# Refining a minibinder against a YdhG-like domain-containing protein

The surface covered by the binder ran from the target's N-terminal segment across a helix to the adjoining loop and strand, and took in a patch near the C-terminus. The target was a YdhG-like domain-containing protein from the Patescibacteria group, and the binder was a 68-residue helical miniprotein. All structures and binding effects here were computed, and none was measured at the bench.

Target sequence: MNNDLKAKLGDKWLVFNKLHQFILSLSPEMECRLCTVYVRYMLGNNIIAVVYFRGKFVSSCQLDVGFAFKGKPKNHSFINAKYMNYPNINYSIKLKNSNDITKKLTDIIKSMIILNPSKKSYAK

Starting binder: MRPLTPEDREQILRFYRRRYEWARRRFGPDQAEAVFREILRRNRFFYGAIFGLSDEQAAALVREVLRE

Modelled complex:
Amino acid sequence: MNNDLKAKLGDKWLVFNKLHQFILSLSPEMECRLCTVYVRYMLGNNIIAVVYFRGKFVSSCQLDVGFAFKGKPKNHSFINAKYMNYPNINYSIKLKNSNDITKKLTDIIKSMIILNPSKKSYAK
Amino acid sequence: MRPLTPEDREQILRFYRRRYEWARRRFGPDQAEAVFREILRRNRFFYGAIFGLSDEQAAALVREVLRE
Repeated sequence: MNNDLKAKLGDKWLVFNKLHQFILSLSPEMECRLCTVYVRYMLGNNIIAVVYFRGKFVSSCQLDVGFAFKGKPKNHSFINAKYMNYPNINYSIKLKNSNDITKKLTDIIKSMIILNPSKKSYAK
Repeated sequence: MRPLTPEDREQILRFYRRRYEWARRRFGPDQAEAVFREILRRNRFFYGAIFGLSDEQAAALVREVLRE
């Protein structure tokens, strides 16, 4: 079953795609799944990030992005993600356009994000 | 179903190549294709869900990566 998220996102595609490529770059084992109102990123059974593109806490012009962080990031744009009520996801940031995804932001995410090695076997 | 732009095609190929290269390094050249195909099988909706790929388009991209 094919689902064309690029077509659905319209103006949000550029920021989503830049973020998507960044999250996937964090590990060659990163998997993702498109859900009704968000994309979920996982390493094995560990939920690493969620990217909401629709839903009650997402405005028409932005993404609401949650991460599994080691602790509170030193960046004022991140807020507590308790409102998402999503396992392992503790801090979130709203992104409006691809210019919001700076090297400074990606460096903070790299330093704070919890990444565990995959336990899945692909061979045999 | 819309045709892939050259930019989207390049993005998808980059990810497939990265996965295949990882499989080669981690499991060796003899197992790399089997591991790569299993990764894609487990994540079949991965780029299909993002870009709306048909099964035929996905298979063609896989063959391109393996031919390299």

Every replacement was in the binder, and each design was compared with the parent sequence, meaning the best design up to that point.

## Design 1: p.Arg2Pro + p.Phe15Tyr + p.Asn43Leu

Given p.Arg2Pro + p.Phe15Tyr + p.Asn43Leu, predicted binding dropped sharply. In the parent sequence, N-terminal Arg2 formed a salt bridge with target Asp4, Phe15 on helix 1 rested against target Leu24, and Asn43 on helix 2 touched target Glu31. Proline could not keep that salt bridge, but without a reliable model of the complex, no single cause could be identified.

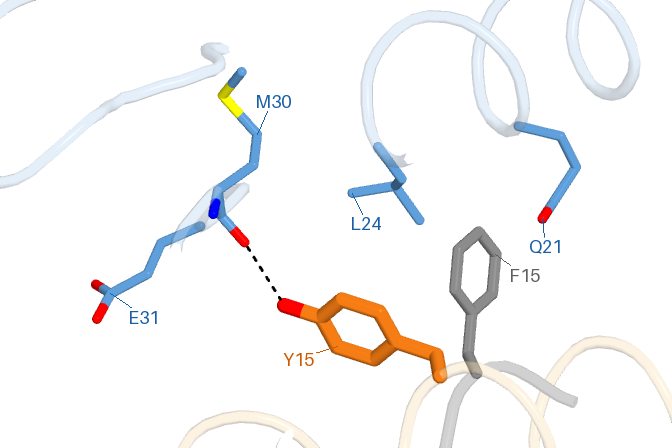
The p.Phe15Tyr site, with the old side chain in gray, the new one in orange, and target Gln21, Leu24, Met30 and Glu31 in blue. These views use one predicted model apiece and draw its polar contacts as dashes; only those that persist from model to model count as bonds in the text.

## Design 2: p.Leu53Ile

With p.Leu53Ile, binding was expected to stay level with the parent sequence. Leu53, in the loop after helix 3, had hydrogen-bonded through its backbone to target Asn2. Isoleucine made no lasting contact, so that bond seemed dispensable. Leucine stayed.

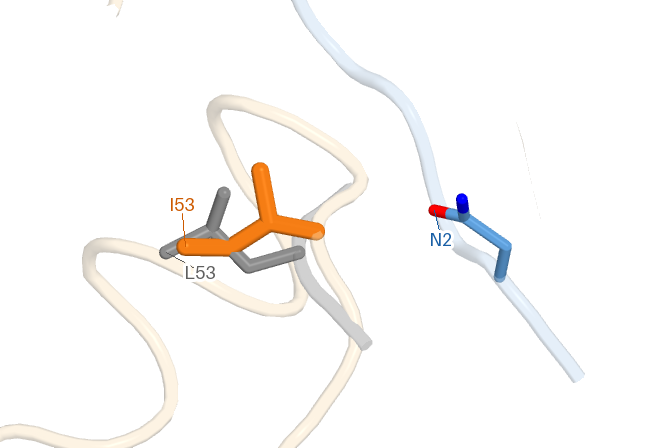
The p.Leu53Ile replacement beside target Asn2.

## Design 3: p.Ile50Asp

The p.Ile50Asp replacement was expected to weaken binding greatly. Ile50 on helix 3 had nestled against target Trp13, Phe16 and His20, with backbone hydrogen bonds to target Leu5 and Lys6. The variant could not be placed with confidence, probably because burying a carboxylate among aromatic rings meant losing its water without compensation.

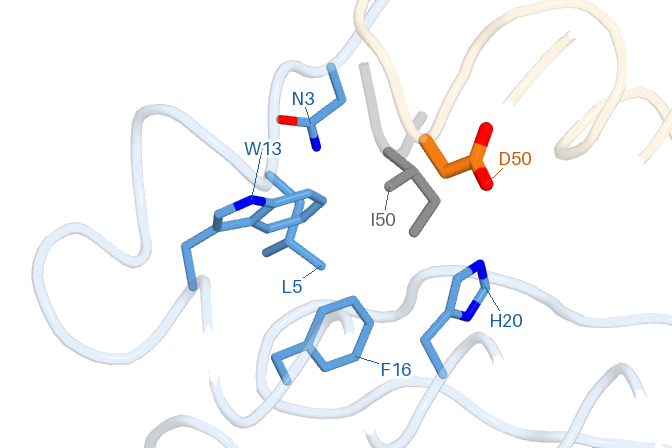
The p.Ile50Asp variant laid onto the earlier pose, near target Leu5, Trp13, Phe16 and His20.

## Design 4: p.Ala49Val + p.Ile50Met

The model estimated that p.Ala49Val + p.Ile50Met boosted binding, and the pair was carried forward. Val49 kept alanine's contacts with target Leu5 and Leu34, adding packing against target Asn3 and a backbone hydrogen bond to target Asp4. Met50 retained isoleucine's contacts except with target Phe16, while binder Phe51 reached target Lys6. Helix 3 apparently fitted the target's N-terminal segment more closely, although neither replacement was tested alone.

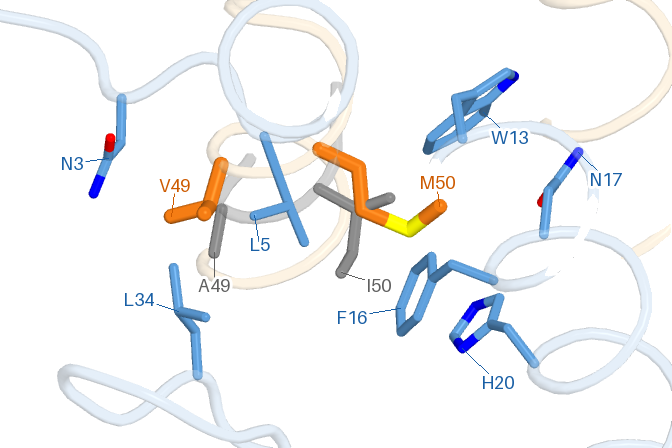
The p.Ala49Val + p.Ile50Met pair with target Asn3, Leu5, Trp13, His20 and Leu34.

## Design 5: p.Phe15Trp

Scoring placed p.Phe15Trp below the parent sequence in predicted binding. Like phenylalanine, the larger indole lay against target Leu24 and found no other partner. Meanwhile, binder Arg42 lost its packing with target Glu31, and binder Gly52 lost a backbone hydrogen bond to target Asn3, hinting at a shifted pose.

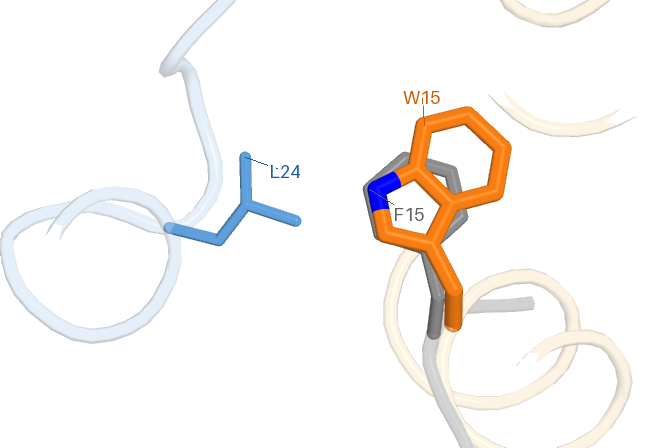
The p.Phe15Trp replacement next to target Leu24.

## Design 6: p.Trp22Leu + p.Glu38His + p.Met50Asn

The p.Trp22Leu + p.Glu38His + p.Met50Asn variant probably bound far worse, according to the model, which found no dependable pose. Trp22 on helix 1 had covered target Pro28, Glu29 and Tyr122, and Glu38 on helix 2 had also touched that tyrosine. Removing the broad ring or putting a polar amide at position 50 could each have contributed.

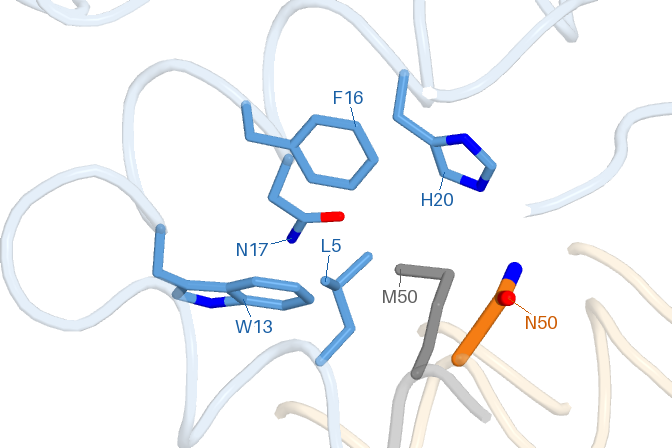
The p.Met50Asn site, with the variant laid onto the earlier pose near target Trp13, Phe16 and His20.

## Design 7: p.Phe15Trp + p.Arg18Tyr + p.Phe45Gly

Given p.Phe15Trp + p.Arg18Tyr + p.Phe45Gly, predicted binding rose, and all three entered the parent sequence. Trp15 now spread beyond target Leu24 to Gln21 and Ser25, hydrogen-bonding to the glutamine. Arg18 had lacked a stable partner by this stage, whereas Tyr18 hydrogen-bonded to the backbone of target Ser25 and leaned on target Ser27 and Pro28. Loop position 45 made no persistent contact before or after.

Both new rings offered a flat face and a hydrogen-bond donor, a plausible match for this partly polar helix end. Since Trp15 alone had scored worse, any benefit from it seemed to depend on the accompanying replacements.

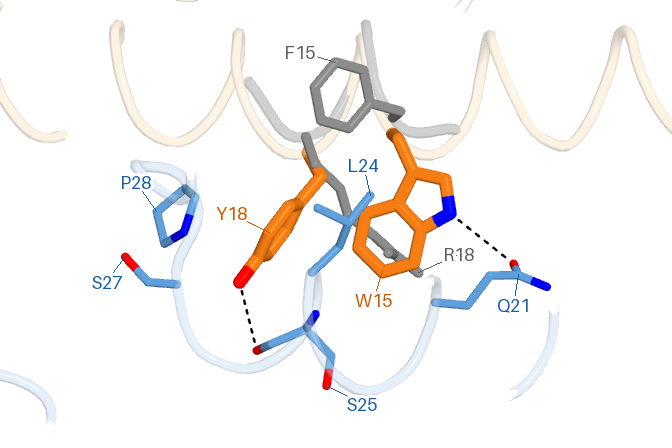
The p.Phe15Trp + p.Arg18Tyr replacements along target Gln21, Leu24, Ser25, Ser27 and Pro28.

## Design 8: p.Tyr18Met + p.Trp22Tyr + p.Arg44Ile

With p.Tyr18Met + p.Trp22Tyr + p.Arg44Ile, binding was expected to decrease relative to the parent sequence. Met18 gave up tyrosine's contacts and merely grazed target Leu24. Tyr22 gained a hydrogen bond to target Glu29 but no longer reached target Tyr122, and Ile44 lost arginine's contact with target Arg33. The reduced packing apparently outweighed the new polar contacts.

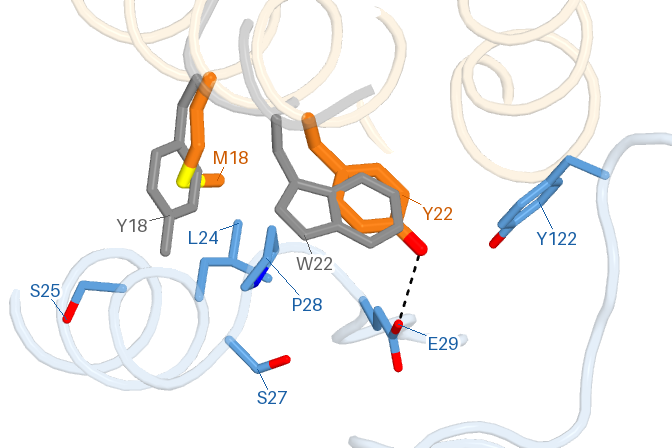
The p.Tyr18Met + p.Trp22Tyr replacements near target Leu24, Pro28, Glu29 and Tyr122.

## Design 9: p.Tyr47Glu

The p.Tyr47Glu replacement was expected to improve binding greatly, and it was kept. Tyr47 on helix 3 had hydrogen-bonded to target His20 and touched target Leu24, while glutamate held no steady contact. Elsewhere, binder Gln11 gained a hydrogen bond to target Gln21, and binder Asn43 one to the backbone of target Met30, but binder Arg19 lost its hydrogen bonds. Removing the ring may have let the helices settle better, though the contacts did not explain so large a gain.

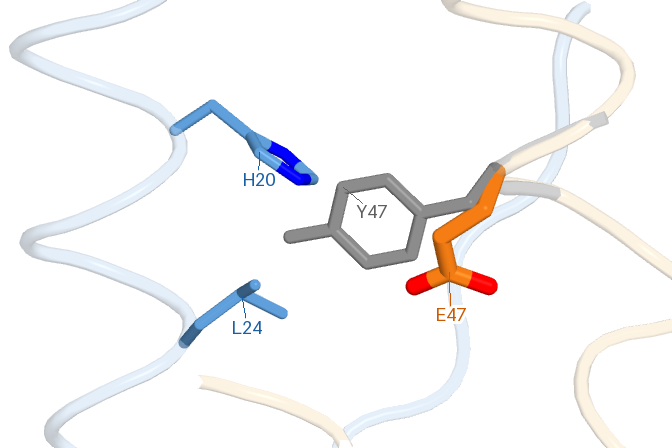
The p.Tyr47Glu replacement near target His20 and Leu24.

## Design 10: p.Ile39Trp

The model estimated that p.Ile39Trp greatly diminished binding. Ile39 on helix 2 had sat against target Tyr122. Tryptophan lost that contact and only brushed target Pro28, Met30 and Glu31, suggesting that it was too bulky for the space.

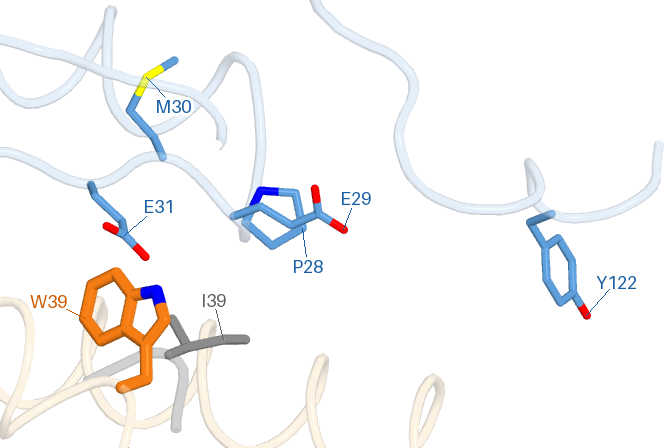
The p.Ile39Trp replacement among target Pro28, Met30, Glu31 and Tyr122.

## Design 11: p.Arg26Asp + p.Phe46Ala + p.Val49Leu

Scoring put p.Arg26Asp + p.Phe46Ala + p.Val49Leu far below the parent sequence in predicted binding. Phe46 on helix 3 had filled a largely hydrophobic site formed by target His20, Cys32, Arg33, Leu34 and Val39, of which alanine reached only Cys32. Leu49 lost valine's backbone hydrogen bonds, and position 26 had no steady partner either way. An underfilled site and a poorer fit at position 49 were both plausible causes.

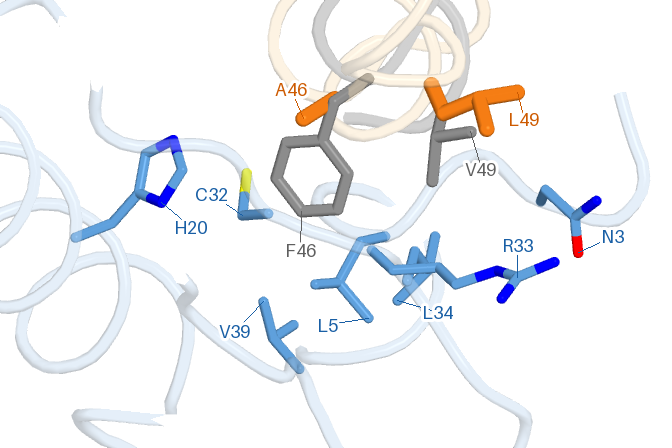
The p.Phe46Ala + p.Val49Leu replacements with target Leu5, His20, Cys32, Leu34 and Val39.

## Design 12: p.Tyr18Phe + p.Phe46Asp

The p.Tyr18Phe + p.Phe46Asp variant probably bound worse, going by the prediction. Phe18 preserved tyrosine's packing but lacked the hydroxyl that bonded to target Ser25. Asp46, short and charged, touched only target Cys32. Either loss could have mattered.

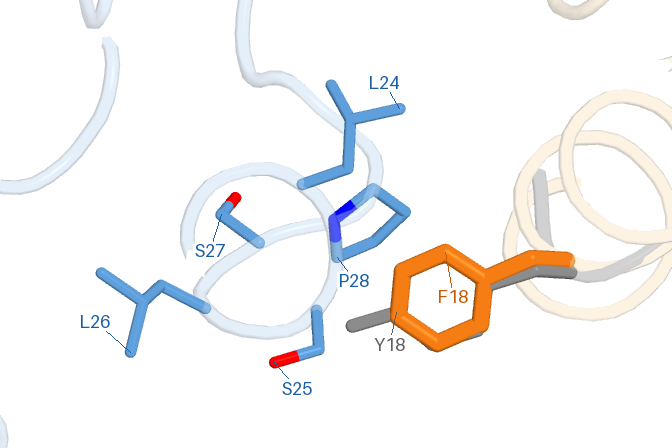
The p.Tyr18Phe replacement beside target Ser25, Ser27 and Pro28.

## Design 13: p.Arg19Gln + p.Phe46Lys

Given p.Arg19Gln + p.Phe46Lys, predicted binding fell steeply. Gln19 on helix 1 kept arginine's packing with target Pro28 and added a hydrogen bond to its backbone. Lys46 bonded to the backbone of target Cys32, but abandoned most of phenylalanine's contacts and brought positive charge near target Arg33, making it the likelier cause.

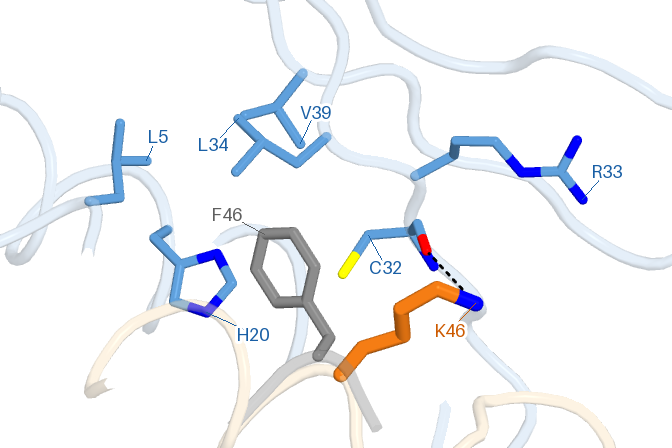
The p.Phe46Lys replacement near target His20, Cys32, Arg33 and Leu34.

## Design 14: p.Arg42Asn + p.Gly52Leu

With p.Arg42Asn + p.Gly52Leu, binding was expected to fall far below the parent sequence. Asn42 hydrogen-bonded to target Glu31 but lost arginine's contacts with target Tyr122 and Arg33. Leu52 touched target Asp4 in place of glycine's backbone bond to target Asn3, and binder Val49 and Met50 also lost backbone bonds. This loop may have needed glycine's conformational freedom.

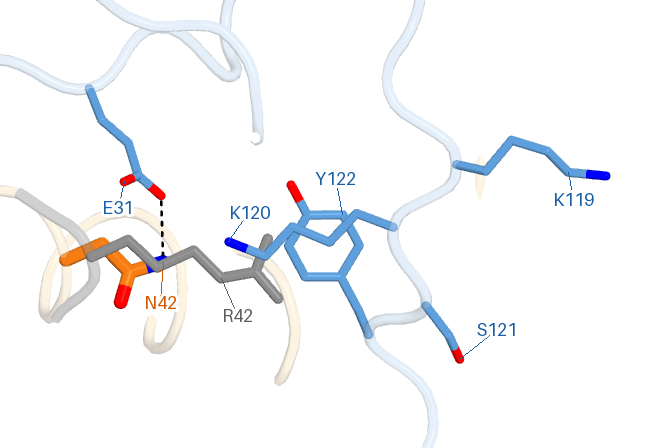
The p.Arg42Asn replacement near target Glu31, Ser121 and Tyr122.

## Design 15: p.Leu53Ile

On the updated parent sequence, p.Leu53Ile was expected to leave binding about as it was. Isoleucine again lost the backbone bond to target Asn2, which it now only skimmed, supporting a peripheral role for this position. Leucine was retained.

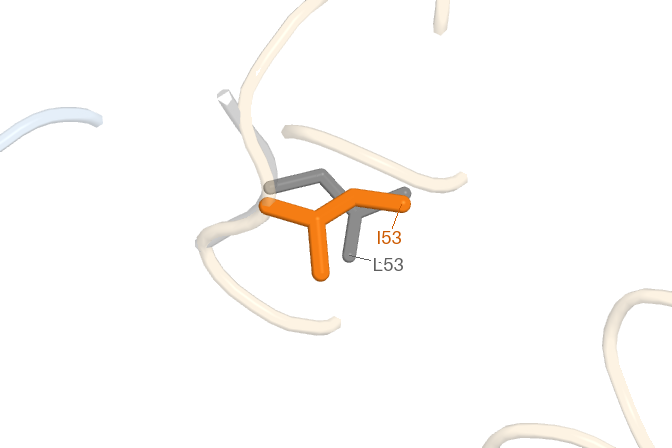
The p.Leu53Ile replacement, with no target residue close enough to be drawn.

## Design 16: p.Arg2Lys + p.Arg42Lys + p.Arg44Glu

The model estimated that p.Arg2Lys + p.Arg42Lys + p.Arg44Glu diminished binding. Lys2 kept the salt bridge to target Asp4, and Glu44 turned a like-charge pairing with target Arg33 into another salt bridge. However, Lys2 lost contact with target Lys6, and Lys42 with target Tyr122 and Arg33. Better charge matching apparently did not make up for arginine's reach and flat packing surface.

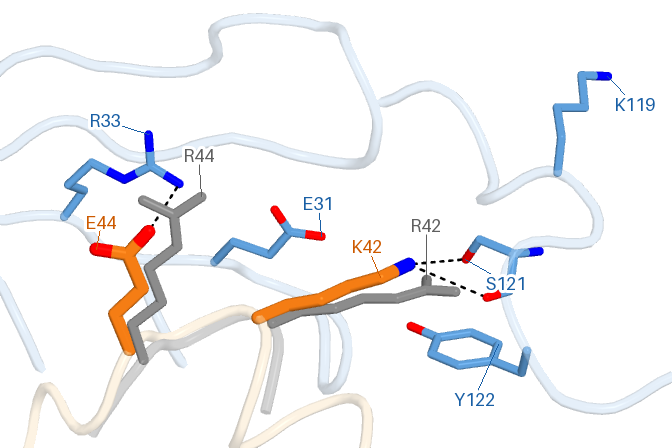
The p.Arg42Lys + p.Arg44Glu replacements near target Glu31, Arg33 and Tyr122.

## Design 17: p.Arg14Glu + p.Asn43Tyr + p.Phe46Arg

Scoring placed p.Arg14Glu + p.Asn43Tyr + p.Phe46Arg far below the parent sequence in predicted binding, with no trustworthy pose. Arg14 had only grazed target Gln21, whereas Asn43 had hydrogen-bonded to the backbone of target Met30 and Cys32. Crowding at position 43 and charge in the Phe46 site were plausible, unconfirmed explanations.

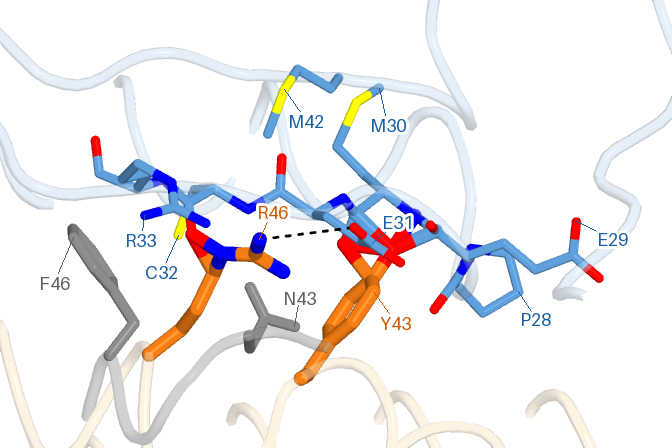
The p.Asn43Tyr + p.Phe46Arg replacements near target Met30, Glu31, Cys32 and Arg33.

## Design 18: p.Arg2Ile + p.Phe51Leu

The p.Arg2Ile + p.Phe51Leu variant probably bound much worse, by the model's estimate. Ile2 lost arginine's contacts, including the salt bridge to target Asp4. Leu51 on helix 3 still touched target Lys6 and Trp13, although it could not offer phenylalanine's aromatic interactions. The two effects could not be separated.

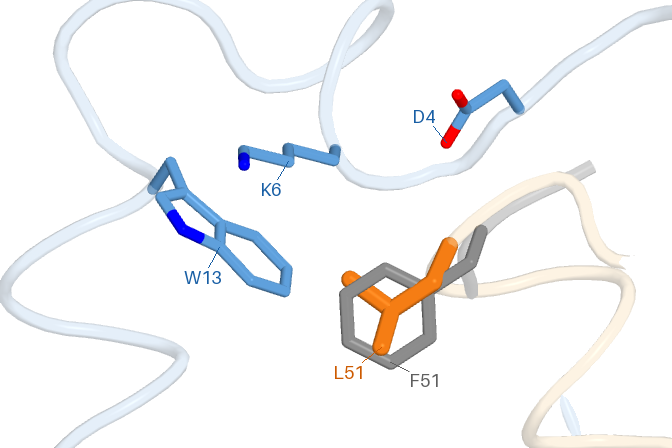
The p.Phe51Leu replacement with target Asp4, Lys6 and Trp13.

## Design 19: p.Met50Gln + p.Gly52Asn

Given p.Met50Gln + p.Gly52Asn, predicted binding dropped heavily. Gln50 hydrogen-bonded to target His20 but lost methionine's packing and backbone bonds. Asn52 lost glycine's bond to target Asn3, and binder Arg2 came away from target Asp4. The hold on the target's N-terminal segment appeared to have loosened.

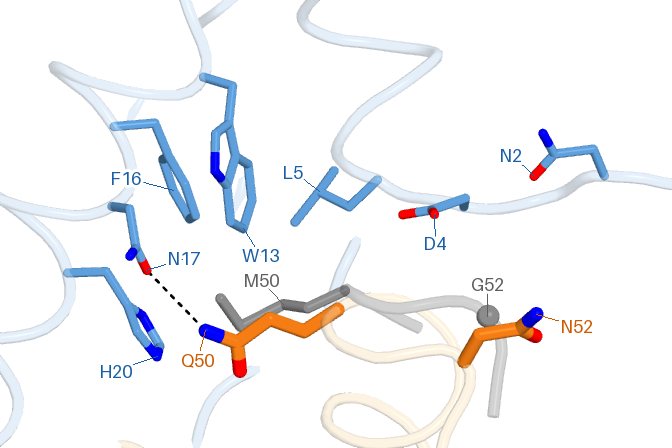
The p.Met50Gln + p.Gly52Asn replacements near target Asp4, Leu5, Trp13 and His20.

## The final binder

Design 9 was the best overall, with a confidently modelled interface and far better predicted binding than the starting binder. It carried p.Phe15Trp + p.Arg18Tyr + p.Phe45Gly + p.Tyr47Glu + p.Ala49Val + p.Ile50Met.

Final binder: MRPLTPEDREQILRWYRYRYEWARRRFGPDQAEAVFREILRRNRGFEGVMFGLSDEQAAALVREVLRE

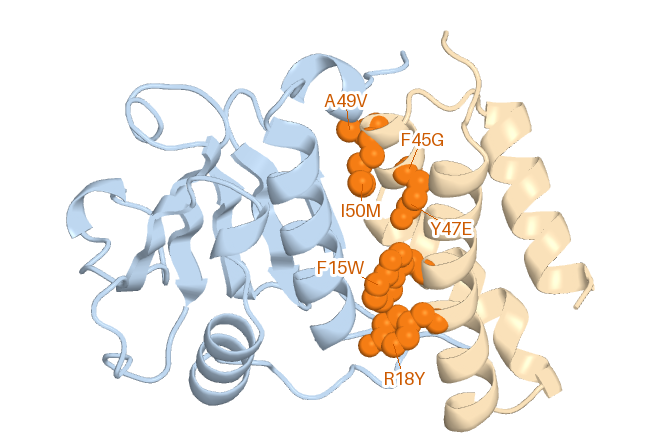
The whole final complex, with the target in pale blue, the binder in pale orange, and side chains differing from the start as orange spheres.

## What this target wanted from a binder

The predictions favored a hydrophobic anchor on binder helix 3: Phe46 against target Cys32, Leu34 and Val39, and methionine or isoleucine at position 50 against target Trp13 and His20. Binder Val49, Met50 and Gly52 supplied backbone hydrogen bonds to the target's N-terminal segment, flanked by aromatic Phe51 and by Arg2, which paired with target Asp4.

On helix 1, the models preferred broad aromatics, with Trp15 and Tyr18 together and Trp22 spanning target Pro28 and Tyr122. On helix 2, they preferred compact Ile39, long Arg42, and Asn43 for bonding to the target backbone. Glutamate beat tyrosine at binder position 47, while position 53 accepted leucine or isoleucine.

The clearest things to avoid were aspartate at binder position 50 and tryptophan at 39, each strongly disfavored alone. Every design that replaced Phe46 or Gly52, or put an amide at 50, also had weaker predicted binding, though always alongside other replacements.